# Designing a minibinder for an HxlR-type protein

The target is a bacterial HTH hxlR-type domain-containing protein.

Target sequence: MPRRTESSKPKSGGPASRRSPCPVACALDLFGDRWTLLVIRDLFLGKTRFKDFCAAPEGIPTNLLSDRLERLSEGGLISRVPLEGGKRFGYELTKKGEALKPVLLAMMEWGLRWEEGTRADLWNRN

Starting binder sequence: EKERLKKLKKKKKKFKKNFKKMKKLYKELLKSGSDPSLNIKVGVLVDQLFDMLEDEDFAKFFEEDEDDNEDILDEFYEVPREFQKRQ

Every structure and every change in binding described here is a computed prediction, not a measurement.

## The middle of helix 2

Problem: Does mutating binder Gly43 to Trp strengthen binding to the target?

Solution: No, predicted binding gets far weaker. The Gly43 backbone hydrogen-bonds to target Arg80, whereas the Trp variant has no reliable bound structure. The helix probably lies too close to the target here to admit a large ring. The starting design remains the parent, the best design so far, from which each variant is made.

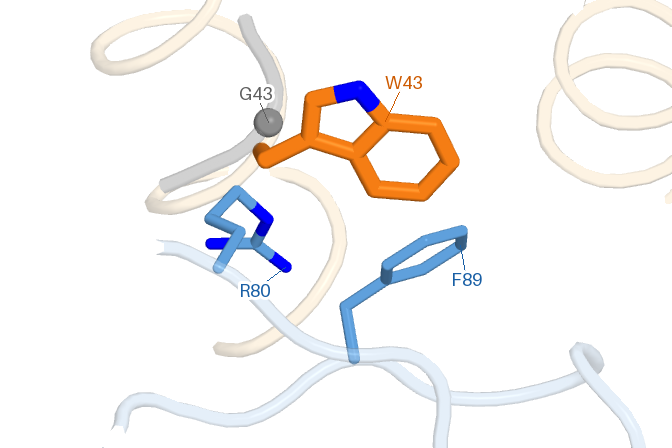
Binder Gly43 to Trp, with the old residue in gray, the new in orange, and target Arg80 and Phe89 in blue. These views use one predicted model apiece and draw its polar contacts as dashes; the text counts only contacts that most of the models share.

Problem: Would binder Asp47 to Leu help or hurt the interaction?

Solution: It is predicted to hurt badly, so the parent stays. Asp47 forms a salt bridge with target Arg80 and a hydrogen bond with target Tyr91. Leucine's side chain can make neither, which may be why the variant cannot be placed on the target with confidence.

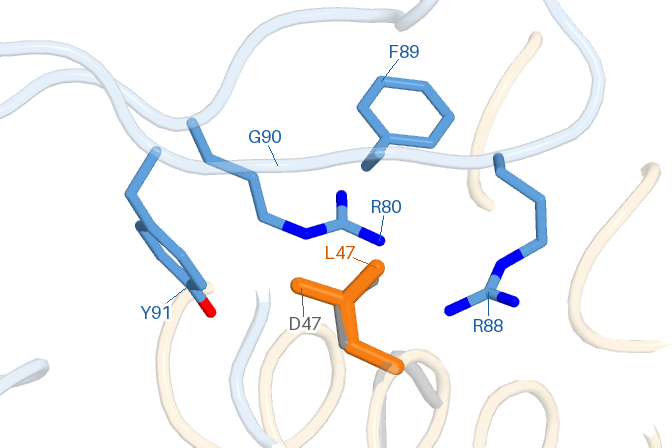
Binder Asp47 to Leu, laid onto the parent's pose, near target Arg80, Arg88, Phe89 and Tyr91.

Problem: Would you expect Ile40 to His, together with Gln48 to Tyr, to help this binder engage the target?

Solution: No, the pair should greatly hinder engagement, and it is dropped. In the parent, Ile40 rests against target Glu70 and Ser73, and Gln48 against target Phe50. The variant finds no convincing binding position. Either new ring might fit poorly, but their effects cannot be separated.

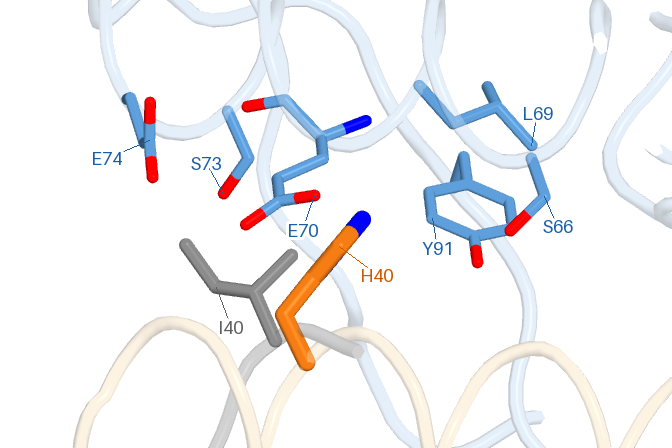
Binder Ile40 to His near target Leu69, Glu70, Ser73 and Glu74.

## Around target Arg80

Problem: How would binding shift if the binder took on Phe83 to Tyr in helix 4?

Solution: It would probably not shift, and the parent is retained. Either ring only grazes target Arg80, so the added hydroxyl seems to have little to do. Elsewhere, binder Gln48 gains a hydrogen bond to target Ser66, without evident benefit.

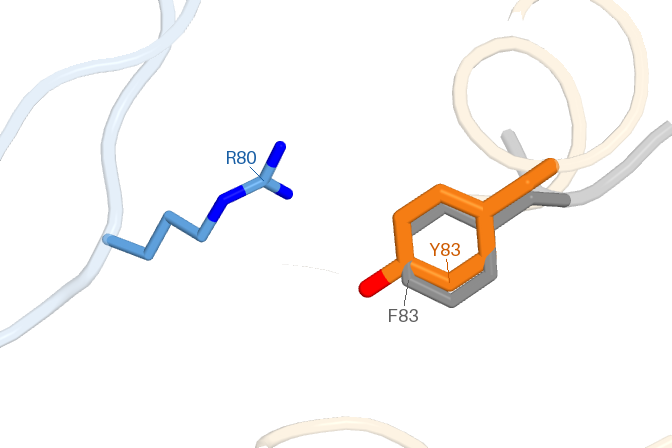
Binder Phe83 to Tyr beside target Arg80.

Problem: Does binding survive Gln84 to Asn, in the binder's helix 4, intact?

Solution: Yes, and it is predicted to improve. Asn84 keeps the contact that Gln84 makes with target Phe89 and adds a hydrogen bond to target Arg80, suggesting that the shorter side chain places its amide better. The bond from binder Gln48 to target Ser66 also appears. This variant becomes the parent.

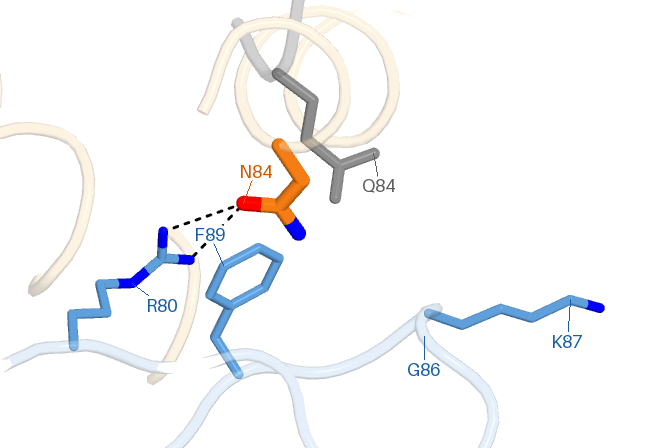
Binder Gln84 to Asn near target Arg80, Lys87 and Phe89.

Problem: Does Val46 to Leu, in helix 2, make this a better binder?

Solution: No, it is predicted to be a far worse one, and Val46 stays. Both side chains merely brush target Arg80, so the contacts do not explain the loss.

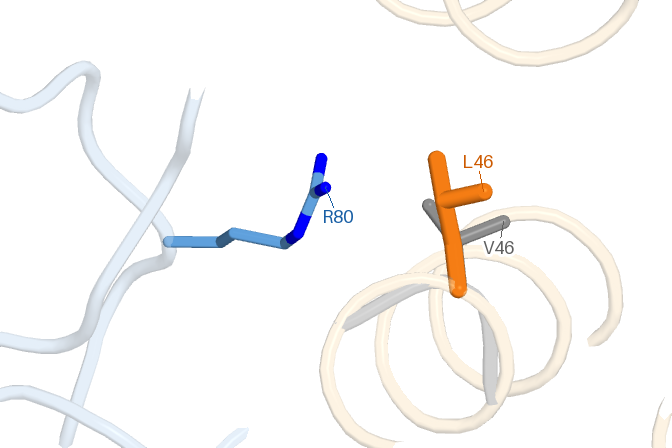
Binder Val46 to Leu beside target Arg80.

## From target Thr62 to Arg88

Problem: Does Gln48 to Met, in the binder's helix 2, strengthen binding?

Solution: Yes, it strengthens predicted binding. Met48 still lies against target Phe50 but gives up the hydrogen bond to target Ser66. A flexible, nonpolar side chain probably suits the aromatic neighbour better than an amide, which must shed water to be buried. Met48 is carried forward.

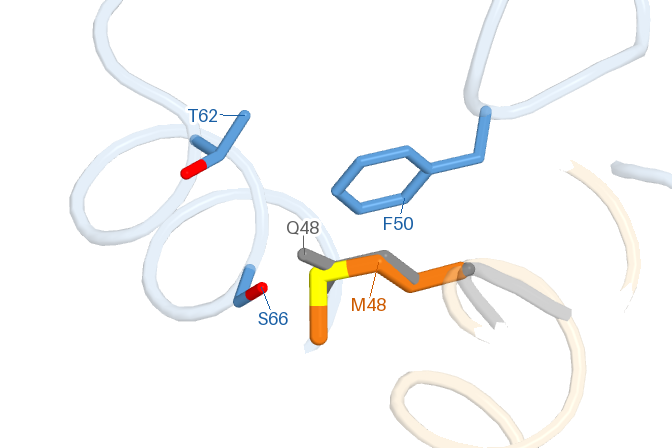
Binder Gln48 to Met near target Phe50, Thr62 and Ser66.

Problem: Would the binder mutations Phe50 to Tyr and Glu78 to Lys together help or hurt the interaction?

Solution: Neither, really, according to the prediction, and neither is kept. At binder position 50 in helix 2, both rings lean on target Arg88, and the hydroxyl adds no new contact. Binder position 78, in helix 4, makes no lasting contact with the target with either charge.

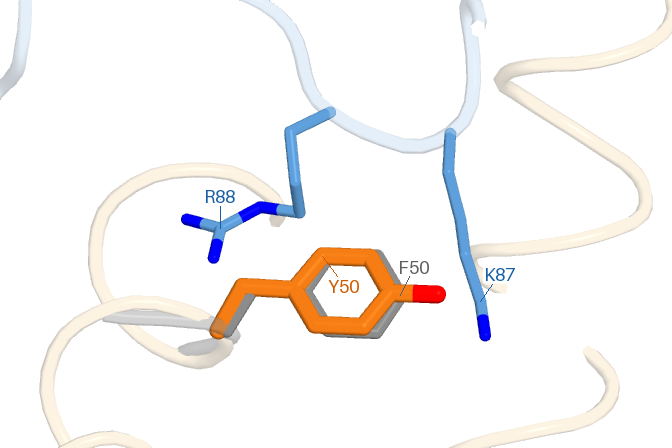
Binder Phe50 to Tyr beside target Lys87 and Arg88.

Problem: Would you expect Lys14 to Glu in helix 1, with Glu54 to Asp in helix 2, to help this binder engage the target?

Solution: Yes, the pair should help. Lys14 hydrogen-bonds to target Thr62, whereas Glu14 simply rests against it, now joined by binder Met48. Asp54 keeps the salt bridges to target Arg49 and Arg88, but loses the bridge to target Lys51 and the close packing against Arg88.

A shorter acid may hold the arginines at less cost in flexibility, or the fit around Thr62 may improve. Neither mutation can be credited alone, and both enter the parent.

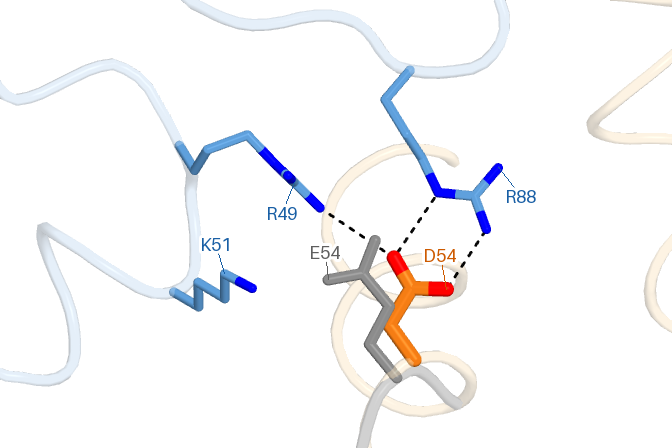
Binder Glu54 to Asp near target Arg49, Lys51 and Arg88.

## Helix 2 and the target surface around Ser66 and Glu74

Problem: How would binding shift if the binder took on Ser37 to Phe?

Solution: It would likely weaken, so Ser37 stays. Serine's hydroxyl hydrogen-bonds to target Glu74, while the phenyl ring only lies against it, probably a poor exchange beside a charged group. Binder Asn84 gains a hydrogen bond to the backbone of target Lys87, but binder Glu14 loses touch with target Thr62.

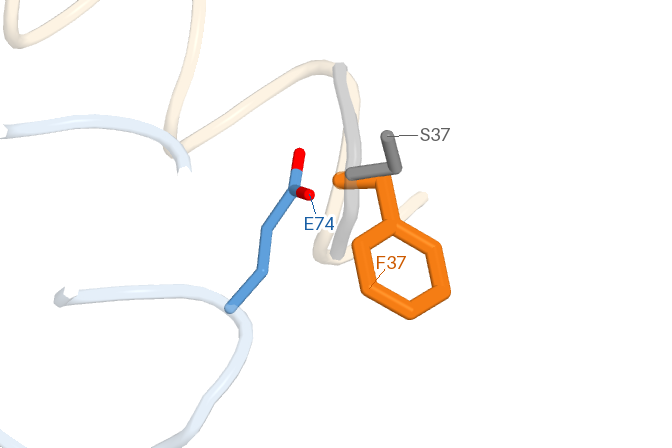
Binder Ser37 to Phe beside target Glu74.

Problem: Does binding survive the binder mutation Val44 to Arg intact?

Solution: No, it is predicted to weaken sharply, and the parent stands. Val44 nestles among target Ser66, Leu69 and Glu70, but with arginine no dependable complex emerges. Although arginine could in principle pair with Glu70, it is probably too long and polar for this spot.

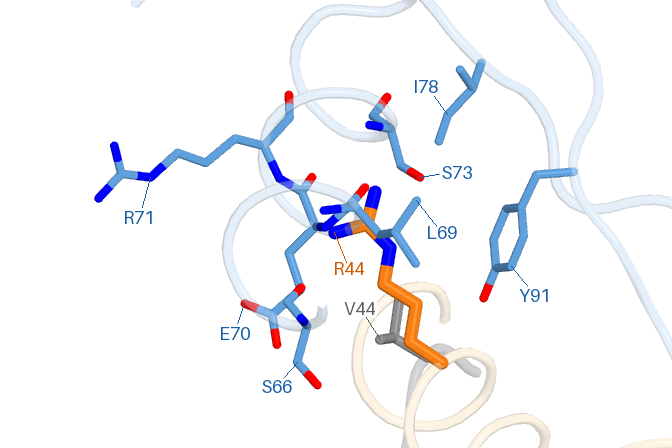
Binder Val44 to Arg, laid onto the parent's pose, near target Ser66, Leu69, Glu70 and Ser73.

Problem: Does Met48 to Lys, combined with Arg81 to Asp, make this a better binder?

Solution: No, it is computed to be much worse, and both mutations are dropped. Met48 sits against target Phe50 and Thr62. Lys48 keeps the Phe50 contact and hydrogen-bonds to Thr62, while binder Glu14 loses its contact with that threonine. Partly burying a charge may cost more than the new bond returns. Binder position 81, in helix 4, has no persistent target contact in either form, but an indirect effect remains possible.

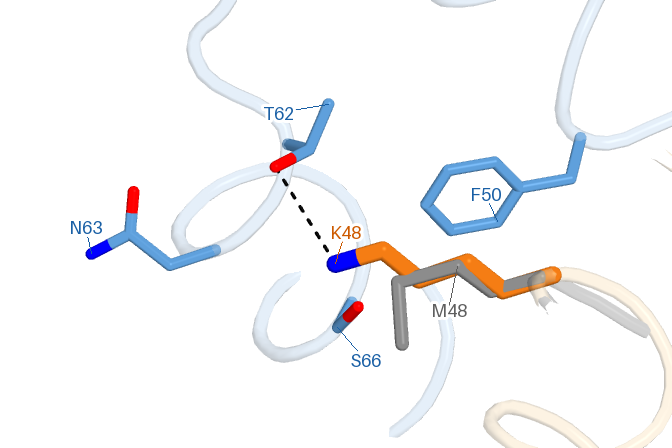
Binder Met48 to Lys near target Phe50, Thr62, Asn63 and Ser66.

Problem: Does pairing Met48 to Lys with Phe50 to Tyr strengthen the binder's hold on the target?

Solution: No, the modelled hold gets far weaker, and the parent is unchanged. Lys48 still meets target Phe50, but neither it nor binder Glu14 contacts target Thr62. Binder Tyr50 keeps the ring contact with target Arg88. New salt bridges, from binder Asp51 to target Arg88 and binder Asp54 to target Lys51, do not compensate. Since Tyr50 is tolerated in its earlier pairing, lysine is the likelier cause.

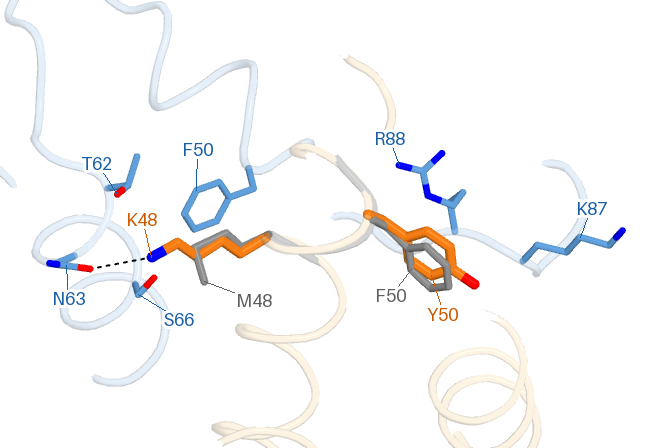
Binder Met48 to Lys and Phe50 to Tyr, with target Phe50, Thr62, Ser66, Lys87 and Arg88.

Problem: Would binder Leu53 to Val help or hurt the interaction?

Solution: Neither, really: predicted binding is about the same, and Leu53 stays. Neither side chain makes sustained contact with the target, which may explain the tolerance. Binder Asp47 picks up a contact with target Phe89, to no apparent advantage.

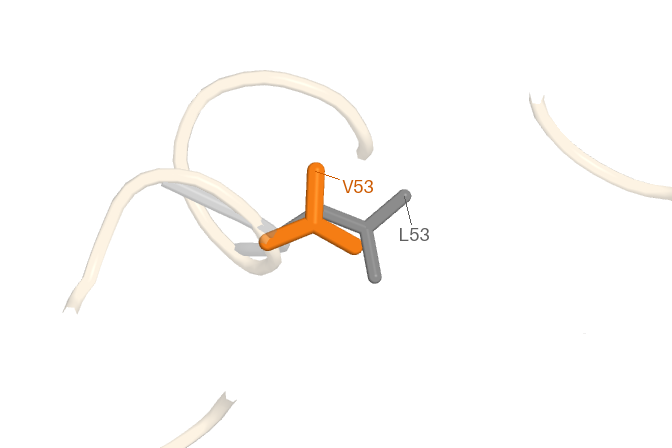
Binder Leu53 to Val, with no target residue close enough to show.

Problem: Would you expect Ile40 to Tyr to help this binder engage the target?

Solution: No, it should hinder engagement severely, so Ile40 is retained. Isoleucine spans target Glu70, Ser73 and Glu74, while tyrosine loses Glu70. Other helix 2 residues gain contacts with target Arg80 and Phe50, but binder Glu14 parts from target Thr62. A ring may seat the helix less well than a branched aliphatic side chain, which would also fit the earlier His40 variant.

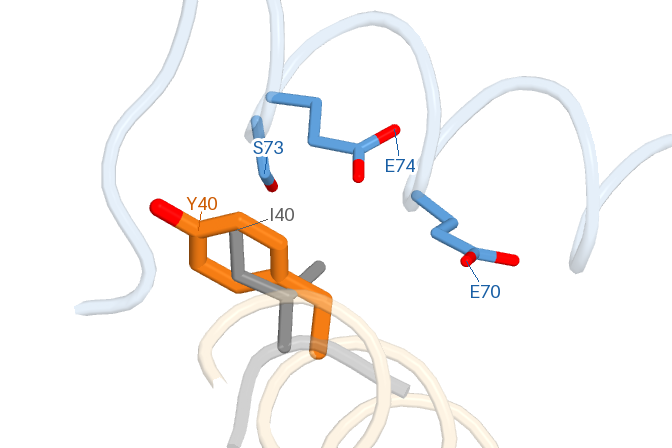
Binder Ile40 to Tyr beside target Glu70, Ser73 and Glu74.

## Near target Phe89 and Phe50

Problem: How would binding shift if the binder took on Asn84 to Arg?

Solution: It would likely weaken a great deal, and Asn84 stays. Arg84 still touches target Phe89 but loses the hydrogen bond to target Arg80, and binder Gln87 loses its own contact with Phe89. A long, positive side chain is probably unwelcome near target Arg80, Lys87 and Arg88.

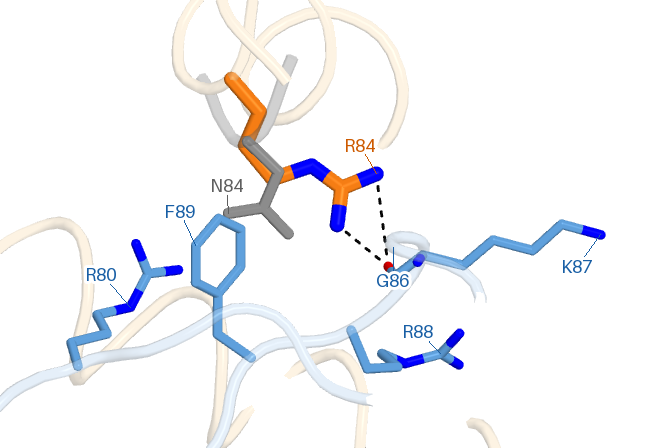
Binder Asn84 to Arg near target Arg80, Lys87, Arg88 and Phe89.

Problem: Does binding come through the binder mutation Val44 to Ser intact?

Solution: No, it is expected to weaken greatly, and the parent keeps Val44. Serine stays against target Ser66 and hydrogen-bonds to it, but gives up valine's contacts with target Leu69 and Glu70. Binder Glu14 also loses target Thr62. Together with the arginine result, this suggests a need for compact nonpolar bulk.

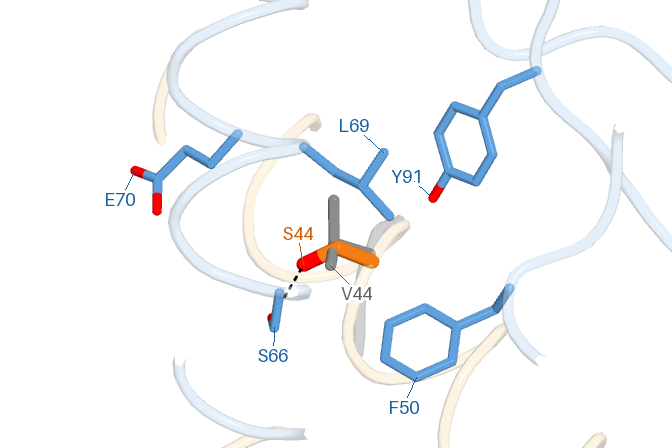
Binder Val44 to Ser near target Phe50, Ser66, Leu69 and Glu70.

Problem: Does Lys7 to Arg, together with Met48 to Lys, make this a better binder?

Solution: No, the prediction is a far worse one, and it is set aside. In the parent, Lys7 in helix 1 has no regular target contact, while Met48 meets target Phe50 and Thr62. The variant's placement is too uncertain to assign contacts. Lys48 is never tested alone, but its poor showing with each different companion points to it as the cause.

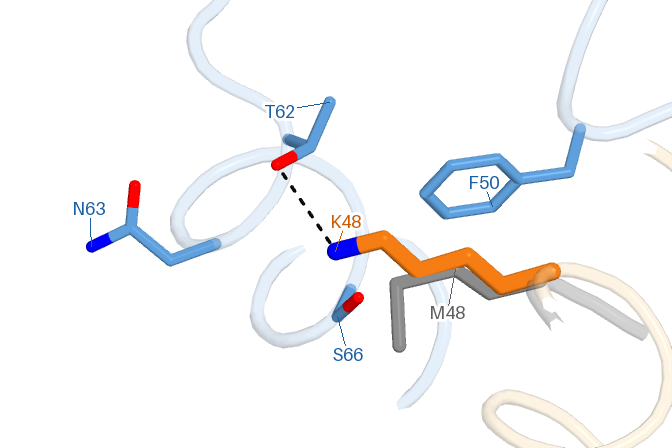
Binder Met48 to Lys beside target Phe50, Thr62, Asn63 and Ser66.

## The whole interface

The best design carries Lys14 to Glu, Gln48 to Met, Glu54 to Asp and Gln84 to Asn. It is predicted to bind far better than the starting design, with a confidently modelled interface.

Final binder sequence: EKERLKKLKKKKKEFKKNFKKMKKLYKELLKSGSDPSLNIKVGVLVDMLFDMLDDEDFAKFFEEDEDDNEDILDEFYEVPREFNKRQ

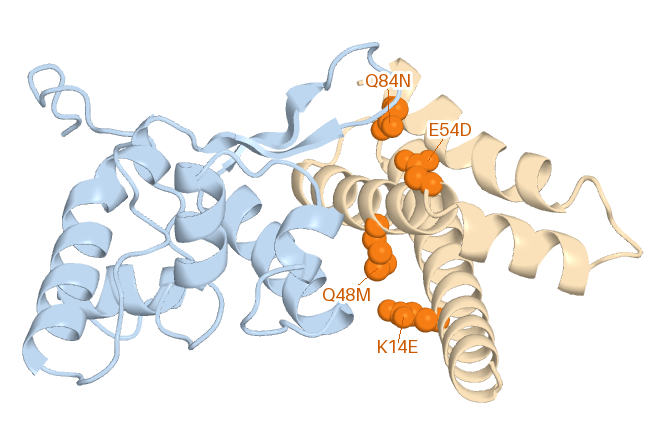
The final complex, with the target in pale blue, the binder in pale orange and the side chains that differ from the start as orange spheres.

Binder helix 2 carries most of the interface. The predictions favor nonpolar side chains of moderate size along it: Ile40 against target Glu70, Ser73 and Glu74, Val44 against target Ser66, Leu69 and Glu70, and Met48 against target Phe50 and Thr62. They also favor keeping binder Gly43 and Val46, and a small hydrogen-bonding Ser37 facing target Glu74.

Toward the target's basic residues, the favored design presents acids: Asp47 to target Arg80, Asp51 to target Arg49, and Asp54 to target Arg49 and Arg88. The evidence for Asp54 over Glu comes only jointly with binder Glu14. Binder position 50 appears to accept Phe or Tyr, while position 84 does best with a short amide that reaches target Arg80 and Phe89.

The predictions argue against rings at binder positions 37, 40 and 43, Leu at 46 or 47, polar or charged replacements at 44, and positive charge at 84 and probably 48. At positions 44 and 48, they favor a good nonpolar fit over an extra hydrogen bond.